# Designing a minibinder against a Parabasalia peptidylprolyl isomerase

A tryptophan on a β-strand is the most distinctive residue of this site on a peptidylprolyl isomerase from Parabasalia. The target sequence may represent one domain of the protein, and the binder was a helical miniprotein of 69 residues.

Target: MGFLLLFYLIKYIISLQANDSRLKIGIIKAAPNCDRWIEDGNWIYAHIVARVEGRDEPVLNTYNDKPMYLMVNNSKFIPGFNIGLRGACEFETRRITIPPELAYGDKFVDGLFGPQATWTVDAEILEILKDISI

Starting binder: MTLKEVLKKAKKFAKNPTDEGLQELRFEFSDAFYDVRKSGKMTEEDKKSAKMIMAIASNPGGFTDEELQ

Predicted structure:
């Protein structure tokens, strides 16, 4: 009895650590040099491909249309996206793997993504808007 | 939408900010700003509108009713 309970408790603890919500950042294409990088409050011009783990079709794919201007901030709306973009060099392409607790958590949208979804976002940084002078 | 039209929406959004309203504003600004920059004919009024929209989006609660007139 004691050894079986300990075994299941250890597997449970290992499972919790395996589900530990770590943002993962991979560099798909390095920038030639990093003279400019993303900081909080910057607007960026980027191509975005956002996917949910377990689905083939991206939820968002700007390559089908045009890049987006978007703000990188400390908003609690999808914090993993903002955290994963900080420090990215202009002209870099990075992949951000976003665990559910840094994305939508238990929220879901029928037909798009379920609860506890892990996201993968590819971001090609085309331009960083450092000031409002544009 | 034009940048002037997006600015009007941004000022309305700033009076009662929501996360959903911010996301809508981001998409609308992105489309309008892309169009103007692609045209190569961004006016000074366009620049003023873009700056104000970006300022509102960066600090939605930081503007008085007078500033939003």
């Amino acid at each position: 009895m004691g050894f079986l309970l300990l075994f299941y408790l250890i597997k449970y603890i290992i499972s919790l650590q395996a589900n530990d919500s770590r943002l993962k950042i991979g560099i798909i294409k390095a920038a030639p040099n990093c003279d400019r990088w993303i900081e909080d409050g910057n607007w960026i011009y980027a191509h975005i491909v956002a996917r949910v783990e377990g689905r083939d079709e991206p939820v968002l794919n700007t390559y089908n249309d045009k890049p987006m201007y978007l703000m990188v901030n400390n908003s609690k709306f999808i914090p993993g996206f903002n955290i994963g973009l900080r420090g990215a060099c202009e002209f870099e392409t990075r992949r951000i793997t976003i665990p559910p607790e840094l994305a939508y958590g238990d929220k879901f949208v029928d037909g798009l993504f379920g609860p506890q979804a892990t996201w993968t976002v590819d971001a090609e940084i085309l331009e960083i808007l450092k000031d409002i002078s544009i | 939408m034009t940048l002037k039209e997006v600015l009007k929406k941004a000022k309305k959004f700033a009076k009662n900010p929501t996360d959903e309203g911010l996301q809508e504003l981001r998409f609308e600004f992105s489309d309008a700003f892309y169009d103007v920059r692609k045209s190569g004919k961004m006016t000074e009024e366009d620049k003023k509108s873009a700056k104000m929209i970006m300022a509102i989006a960066s600090n939605p609660g930081g503007f008085t009713d007078e500033e939003l007139q």

Every structure and outcome here was computed, and no affinity was measured. Each candidate was compared with the parent sequence, the best design up to that point.

## Around the target's Trp43

The first candidate, F33Y/M54I, changed the binder's Phe33, which lay against the target's Tyr69, and Met54, which lay against Trp43. It was predicted to lower affinity. No reliable pose emerged, so neither edit could be blamed individually.

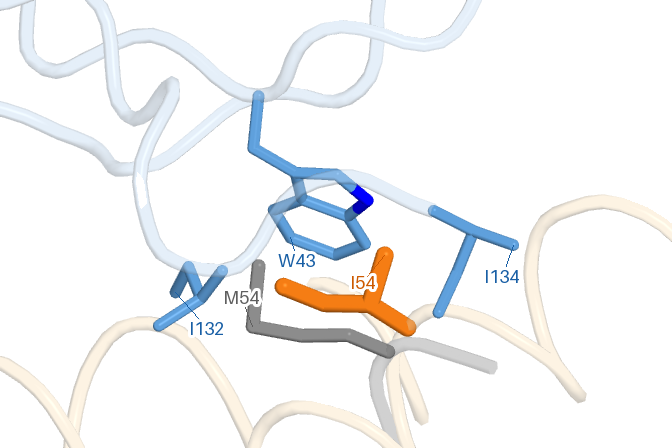
M54I beside the target's Trp43, Ile132 and Ile134, with the old side chain gray, the new one orange and target residues blue. Each close-up shows one of several predicted models, with close polar atoms joined by dashes; only those that persist from model to model count as bonds in the text.

M42E/S58R altered the binder's Met42, a loop residue without steady target contact, and Ser58 in helix 3, which grazed Trp43 and Met71. Predicted affinity improved greatly, and this became the parent sequence. Arg58 packed on the target's Gly41 and Met71, while the binder's Leu22 reached Met71, Arg26 reached Trp43, and Met54 gained a backbone hydrogen bond with Trp43. Arginine's reach may explain the gain, since Glu42 made no steady contact, but the edits were not separated.

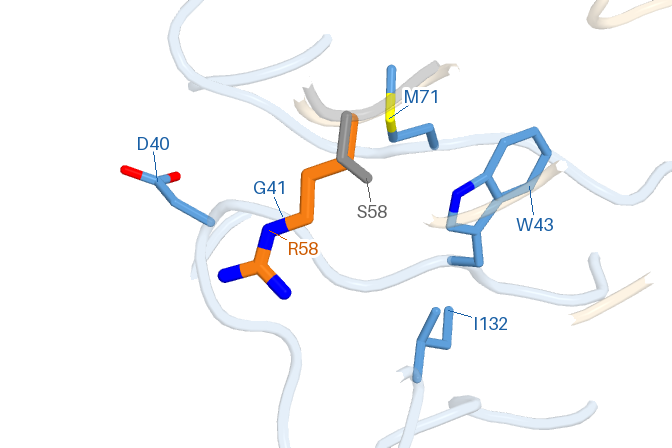
S58R with the target's Gly41, Trp43 and Met71.

F29N/D31A replaced two helix 2 residues: Phe29, packed on the target's Trp43, and Asp31, salt-bridged to its Lys66. Against the parent sequence, it likely lost by a wide margin on predicted binding. The pose was uncertain, plausibly because an aromatic contact and a charge pair disappeared together.

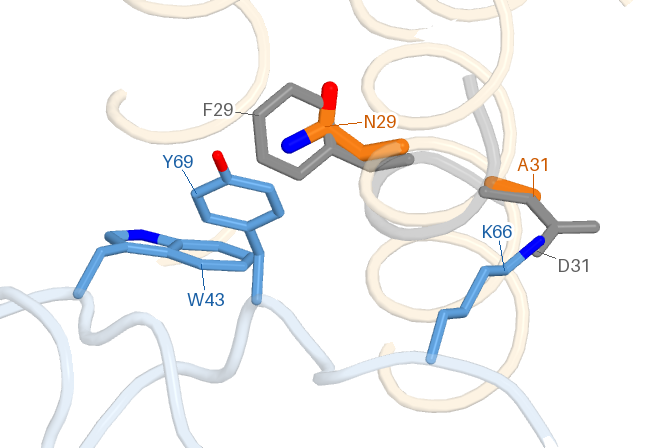
F29N/D31A laid onto the parent's pose, near the target's Trp43, Lys66 and Tyr69.

F33W/A57V enlarged the binder's Phe33, on Tyr69, and Ala57, on Trp43 and Met71. Its modelled effect was to reduce binding sharply. No dependable pose was found; crowding at either position could be responsible.

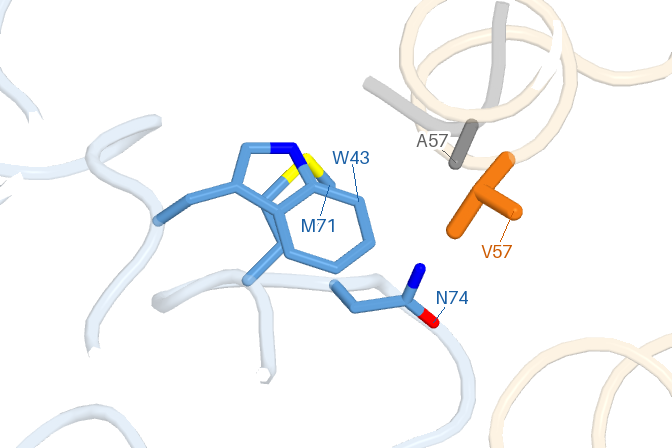
A57V beside the target's Trp43, Met71 and Asn74.

Q23R/M54K put positive charges in place of Gln23, which touched the target's Phe77, and Met54, which touched Trp43, Leu129 and Ile132. The variant was predicted to be strongly affinity-lowering. It had no credible pose, although burying lysine's charge among nonpolar groups is one possible cost.

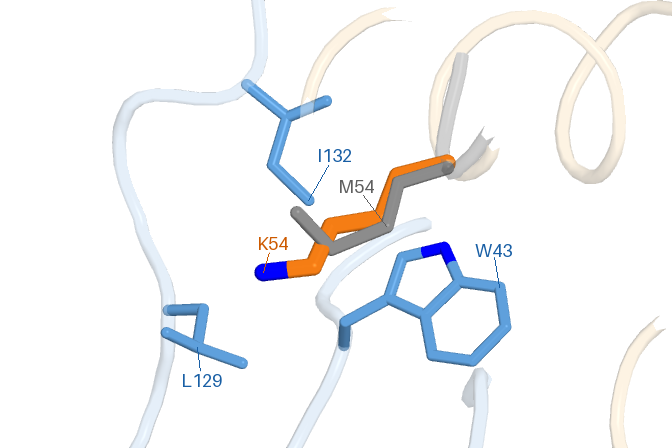
M54K laid onto the parent's pose, with the target's Trp43, Leu129 and Ile132.

R26T/F33Y/M54R changed the binder's Arg26 and Met54, both on Trp43, and Phe33, on Tyr69. Computed affinity was about unchanged, and the parent sequence stayed. Thr26 and Tyr33 kept those contacts, and Thr26 hydrogen-bonded to the target's Asn74. Arg54 retained Trp43 and Leu129, giving up Ile132 but forming a salt bridge with Asp131. The added polar contacts brought no clear net benefit.

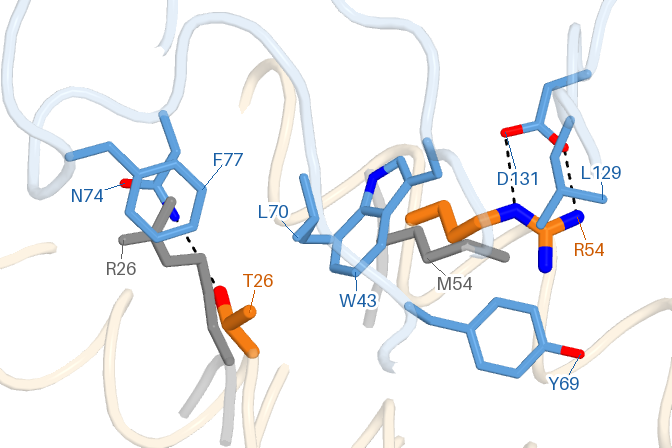
M54R and R26T with the target's Trp43, Asn74, Leu129 and Asp131.

## The charged margins of the site

Y34F/K51F/R58E edited the binder's Tyr34, on Tyr45 and Lys66; Lys51, which brushed Asp131, Ile132 and Ser133; and Arg58, on Gly41 and Met71. It likely lost heavily to the parent sequence on modelled binding. The complex could not be placed reliably. Reversing the charge at position 58, near the target's Asp40, may have caused repulsion.

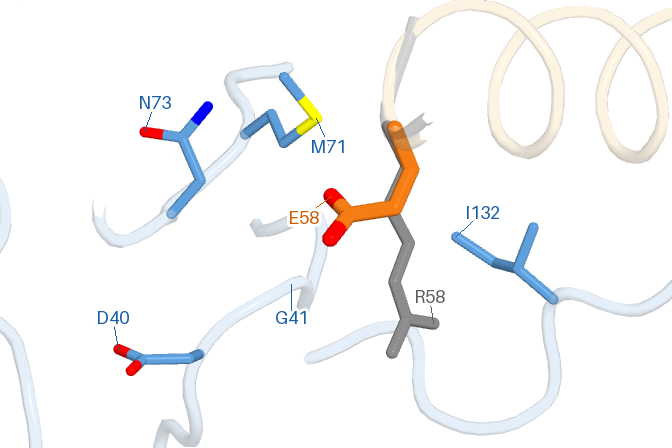
R58E laid onto the parent's pose, near the target's Asp40, Gly41 and Met71.

Y34W/R37S/A57W replaced Tyr34, on the target's Tyr45 and Lys66; Ala57, on Trp43 and Met71; and Arg37, which hydrogen-bonded to Tyr69 and paired with Glu127. The expected effect was a large reduction in binding. No convincing pose remained. Serine is too short to reproduce arginine's contacts, and either tryptophan may have crowded the interface.

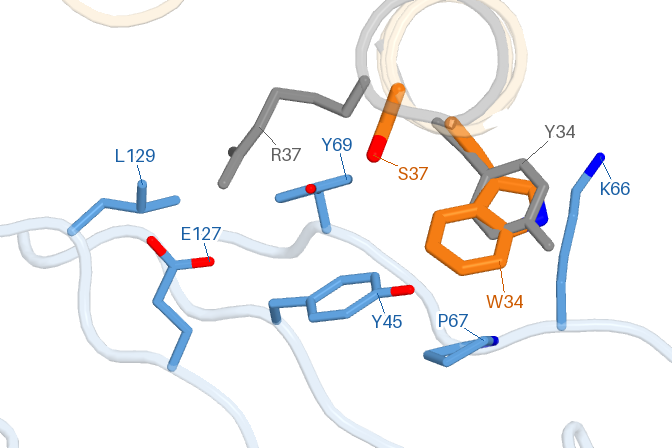
Y34W and R37S laid onto the parent's pose, with the target's Tyr45, Lys66, Tyr69 and Glu127.

D31E/D35R/K51Y changed the binder's Asp31, paired with Lys66; Asp35, which skimmed that lysine; and Lys51, loosely touching Asp131 through Ser133. It was predicted to lower affinity severely. Its pose was unresolved. Arg35 may have repelled Lys66, and glutamate, despite keeping the charge, need not keep aspartate's geometry.

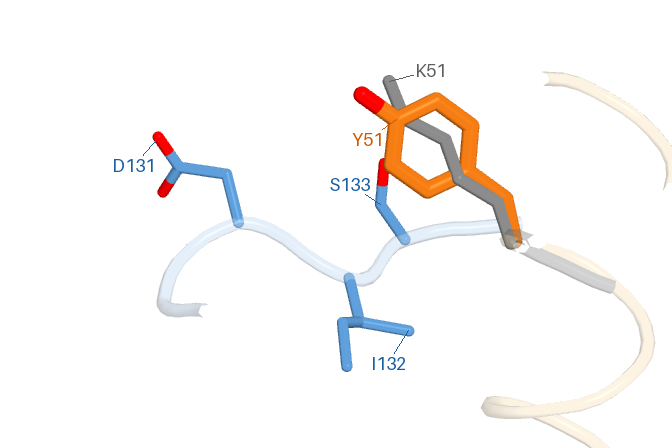
K51Y laid onto the parent's pose, beside the target's Asp131, Ile132 and Ser133.

F13Y/R26T/M54R combined an edit at Phe13 in helix 1, which had no steady target contact, with the earlier edits at Arg26 and Met54, both on Trp43. Predicted affinity improved, making this the parent sequence. Thr26 packed on Trp43 and Leu70, and Arg54 again joined packing on Trp43 and Leu129 with a salt bridge to Asp131. The binder's Phe29 also gained Tyr69, Leu22 gained Asn74, and Arg58 hydrogen-bonded to the Gly41 backbone. Tyr13 made no steady contact, so the contacts did not clearly explain why this candidate advanced when R26T/F33Y/M54R had tied.

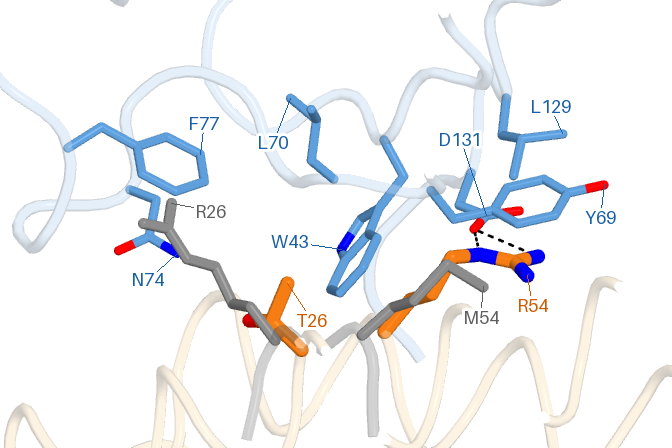
M54R and R26T with the target's Trp43, Leu70, Leu129 and Asp131.

## The face formed by the target's Trp43, Tyr45 and Tyr69

F29I/R37H/A57L altered the binder's Phe29, on Trp43 and Tyr69; Arg37, bonded to Tyr69 and Glu127; and Ala57, on Trp43. Against the parent sequence, it likely lost badly on computed binding. The pose shifted, leaving Ile29 with only a glancing contact on Tyr69. His37 packed on Tyr45 and hydrogen-bonded to Glu127, and Leu57 still touched Trp43, but the salt bridges to Glu127 and Lys66 were gone. New packing elsewhere apparently did not compensate.

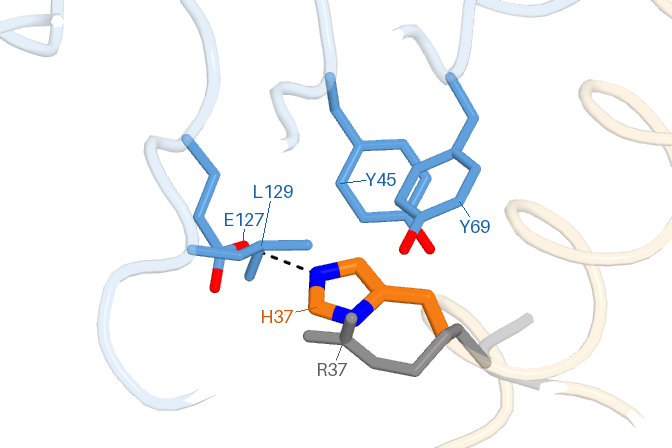
R37H with the target's Tyr45, Tyr69 and Glu127.

R54L/A57P/R58M rewrote helix 3, where Arg54 touched Trp43, Leu129 and Asp131, Ala57 touched Trp43, and Arg58 touched Gly41 and Met71. Its predicted effect was to reduce binding. Leu54 packed on Trp43 and Ile132, Pro57 on Trp43 and Met71, and Met58 on Gly41. Losing the Asp131 salt bridge and the Gly41 hydrogen bond probably contributed, and proline may have strained the helix.

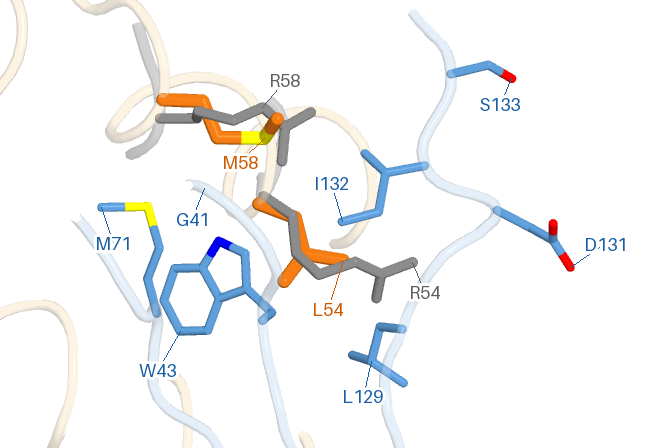
R54L and R58M near the target's Gly41, Trp43, Asp131 and Ile132.

F29M/F33D removed the binder's rings at Phe29, on Trp43 and Tyr69, and Phe33, on Tyr69. The variant was modelled as strongly affinity-lowering. It gave no trustworthy pose, suggesting that a flexible chain and a small acid were poor partners for this aromatic surface.

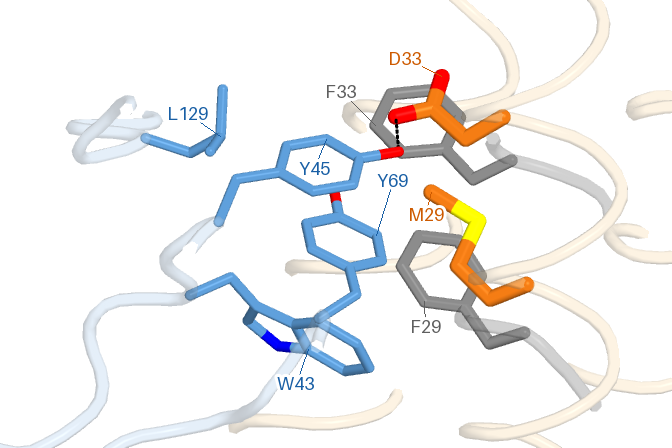
F29M/F33D beside the target's Trp43, Tyr45 and Tyr69.

Q23N/F33Y shortened Gln23, now lying on the target's Lys76, and added a hydroxyl to Phe33, on Tyr69. Expected affinity improved, and both edits entered the parent sequence. The new residues kept the same partners, while the binder's Ala55 lost contact with Ile134. These contacts did not explain the gain, and F33Y had already appeared in a loss and a tie.

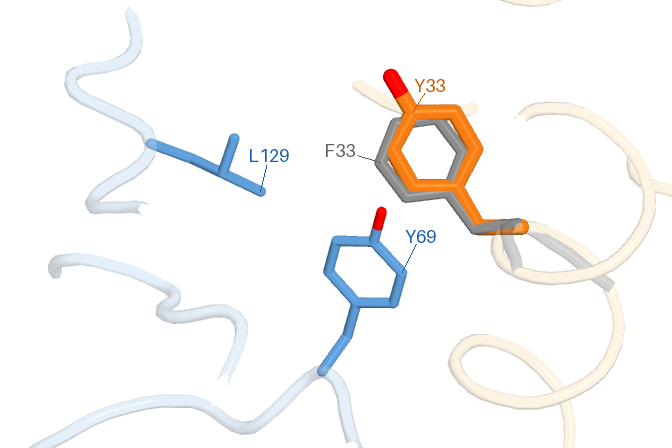
F33Y with the target's Tyr69 and Leu129.

F29W/S30R enlarged the binder's Phe29, on Trp43 and Tyr69, and Ser30, which packed on Tyr69 and hydrogen-bonded to its backbone. It likely fell far behind the parent sequence on predicted binding. No pose was well supported. A serine that close to the target's backbone probably left little room for arginine, though Trp29 may also have interfered.

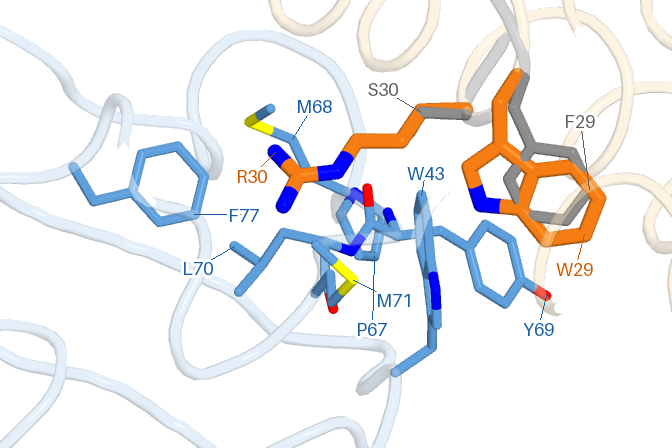
S30R and F29W laid onto the parent's pose, near the target's Trp43, Met68 and Tyr69.

Y34W/R54Y replaced Tyr34, on the target's Tyr45 and Lys66, and Arg54, on Trp43, Leu129 and Asp131. The computed effect was a steep reduction in binding. The pose was again indeterminate. Tyrosine cannot form the Asp131 salt bridge, and Trp34 may have been too bulky.

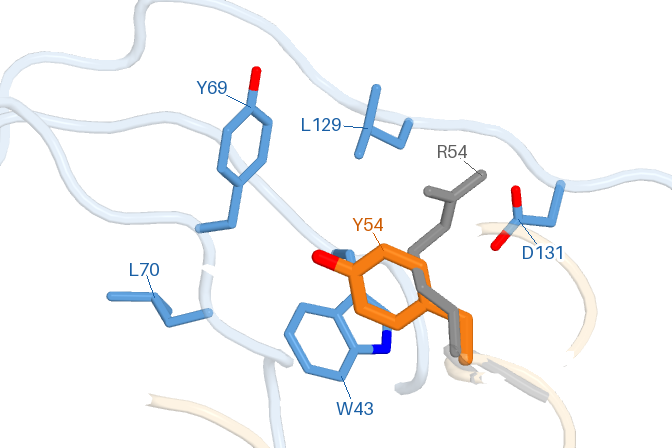
R54Y laid onto the parent's pose, with the target's Trp43, Leu129 and Asp131.

## The interface as a whole

The best design was the Q23N/F33Y candidate, carrying F13Y/Q23N/R26T/F33Y/M42E/M54R/S58R relative to the start. Its predicted binding was far better than the starting binder's, and its interface was modelled with confidence.

Best design: MTLKEVLKKAKKYAKNPTDEGLNELTFEFSDAYYDVRKSGKETEEDKKSAKMIRAIARNPGGFTDEELQ

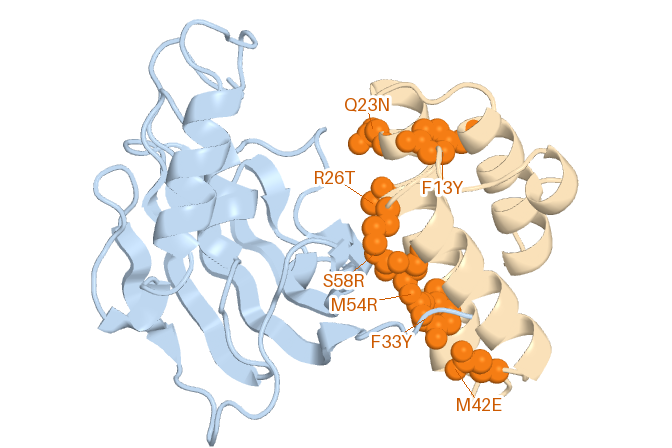
The whole complex, with the target pale blue, the binder pale orange and side chains that differ from the start as orange spheres.

The predictions favored covering the target's Trp43 and Tyr69 with helices 2 and 3. On the binder, that meant phenylalanine at 29, phenylalanine or tyrosine at 33, and Tyr34 against Tyr45 and Lys66. Small residues sat close in: Ser30 at the Tyr69 backbone, and Thr26 and Ala57 against Trp43. Leu22, Asn23 and Phe27 extended the contact to the target's Asn74, Lys76 and Met68, respectively.

Around that core, the predictions favored complementary charges: the binder's Asp31 for Lys66, Arg37 for Glu127, and Arg54 and Arg58, both of which paired with Asp131 in the best design. These two arginines also packed along the target, Arg54 on Trp43 and Leu129, and Arg58 on Gly41 and Met71.

Because edits always came in groups, the cautions for individual positions remain inferences. The predictions argued against replacing Phe29, enlarging Ser30 or Ala57, putting tryptophan at 33 or 34, placing an acid at 33 or 58, and giving up the salt bridges at the edge of the site.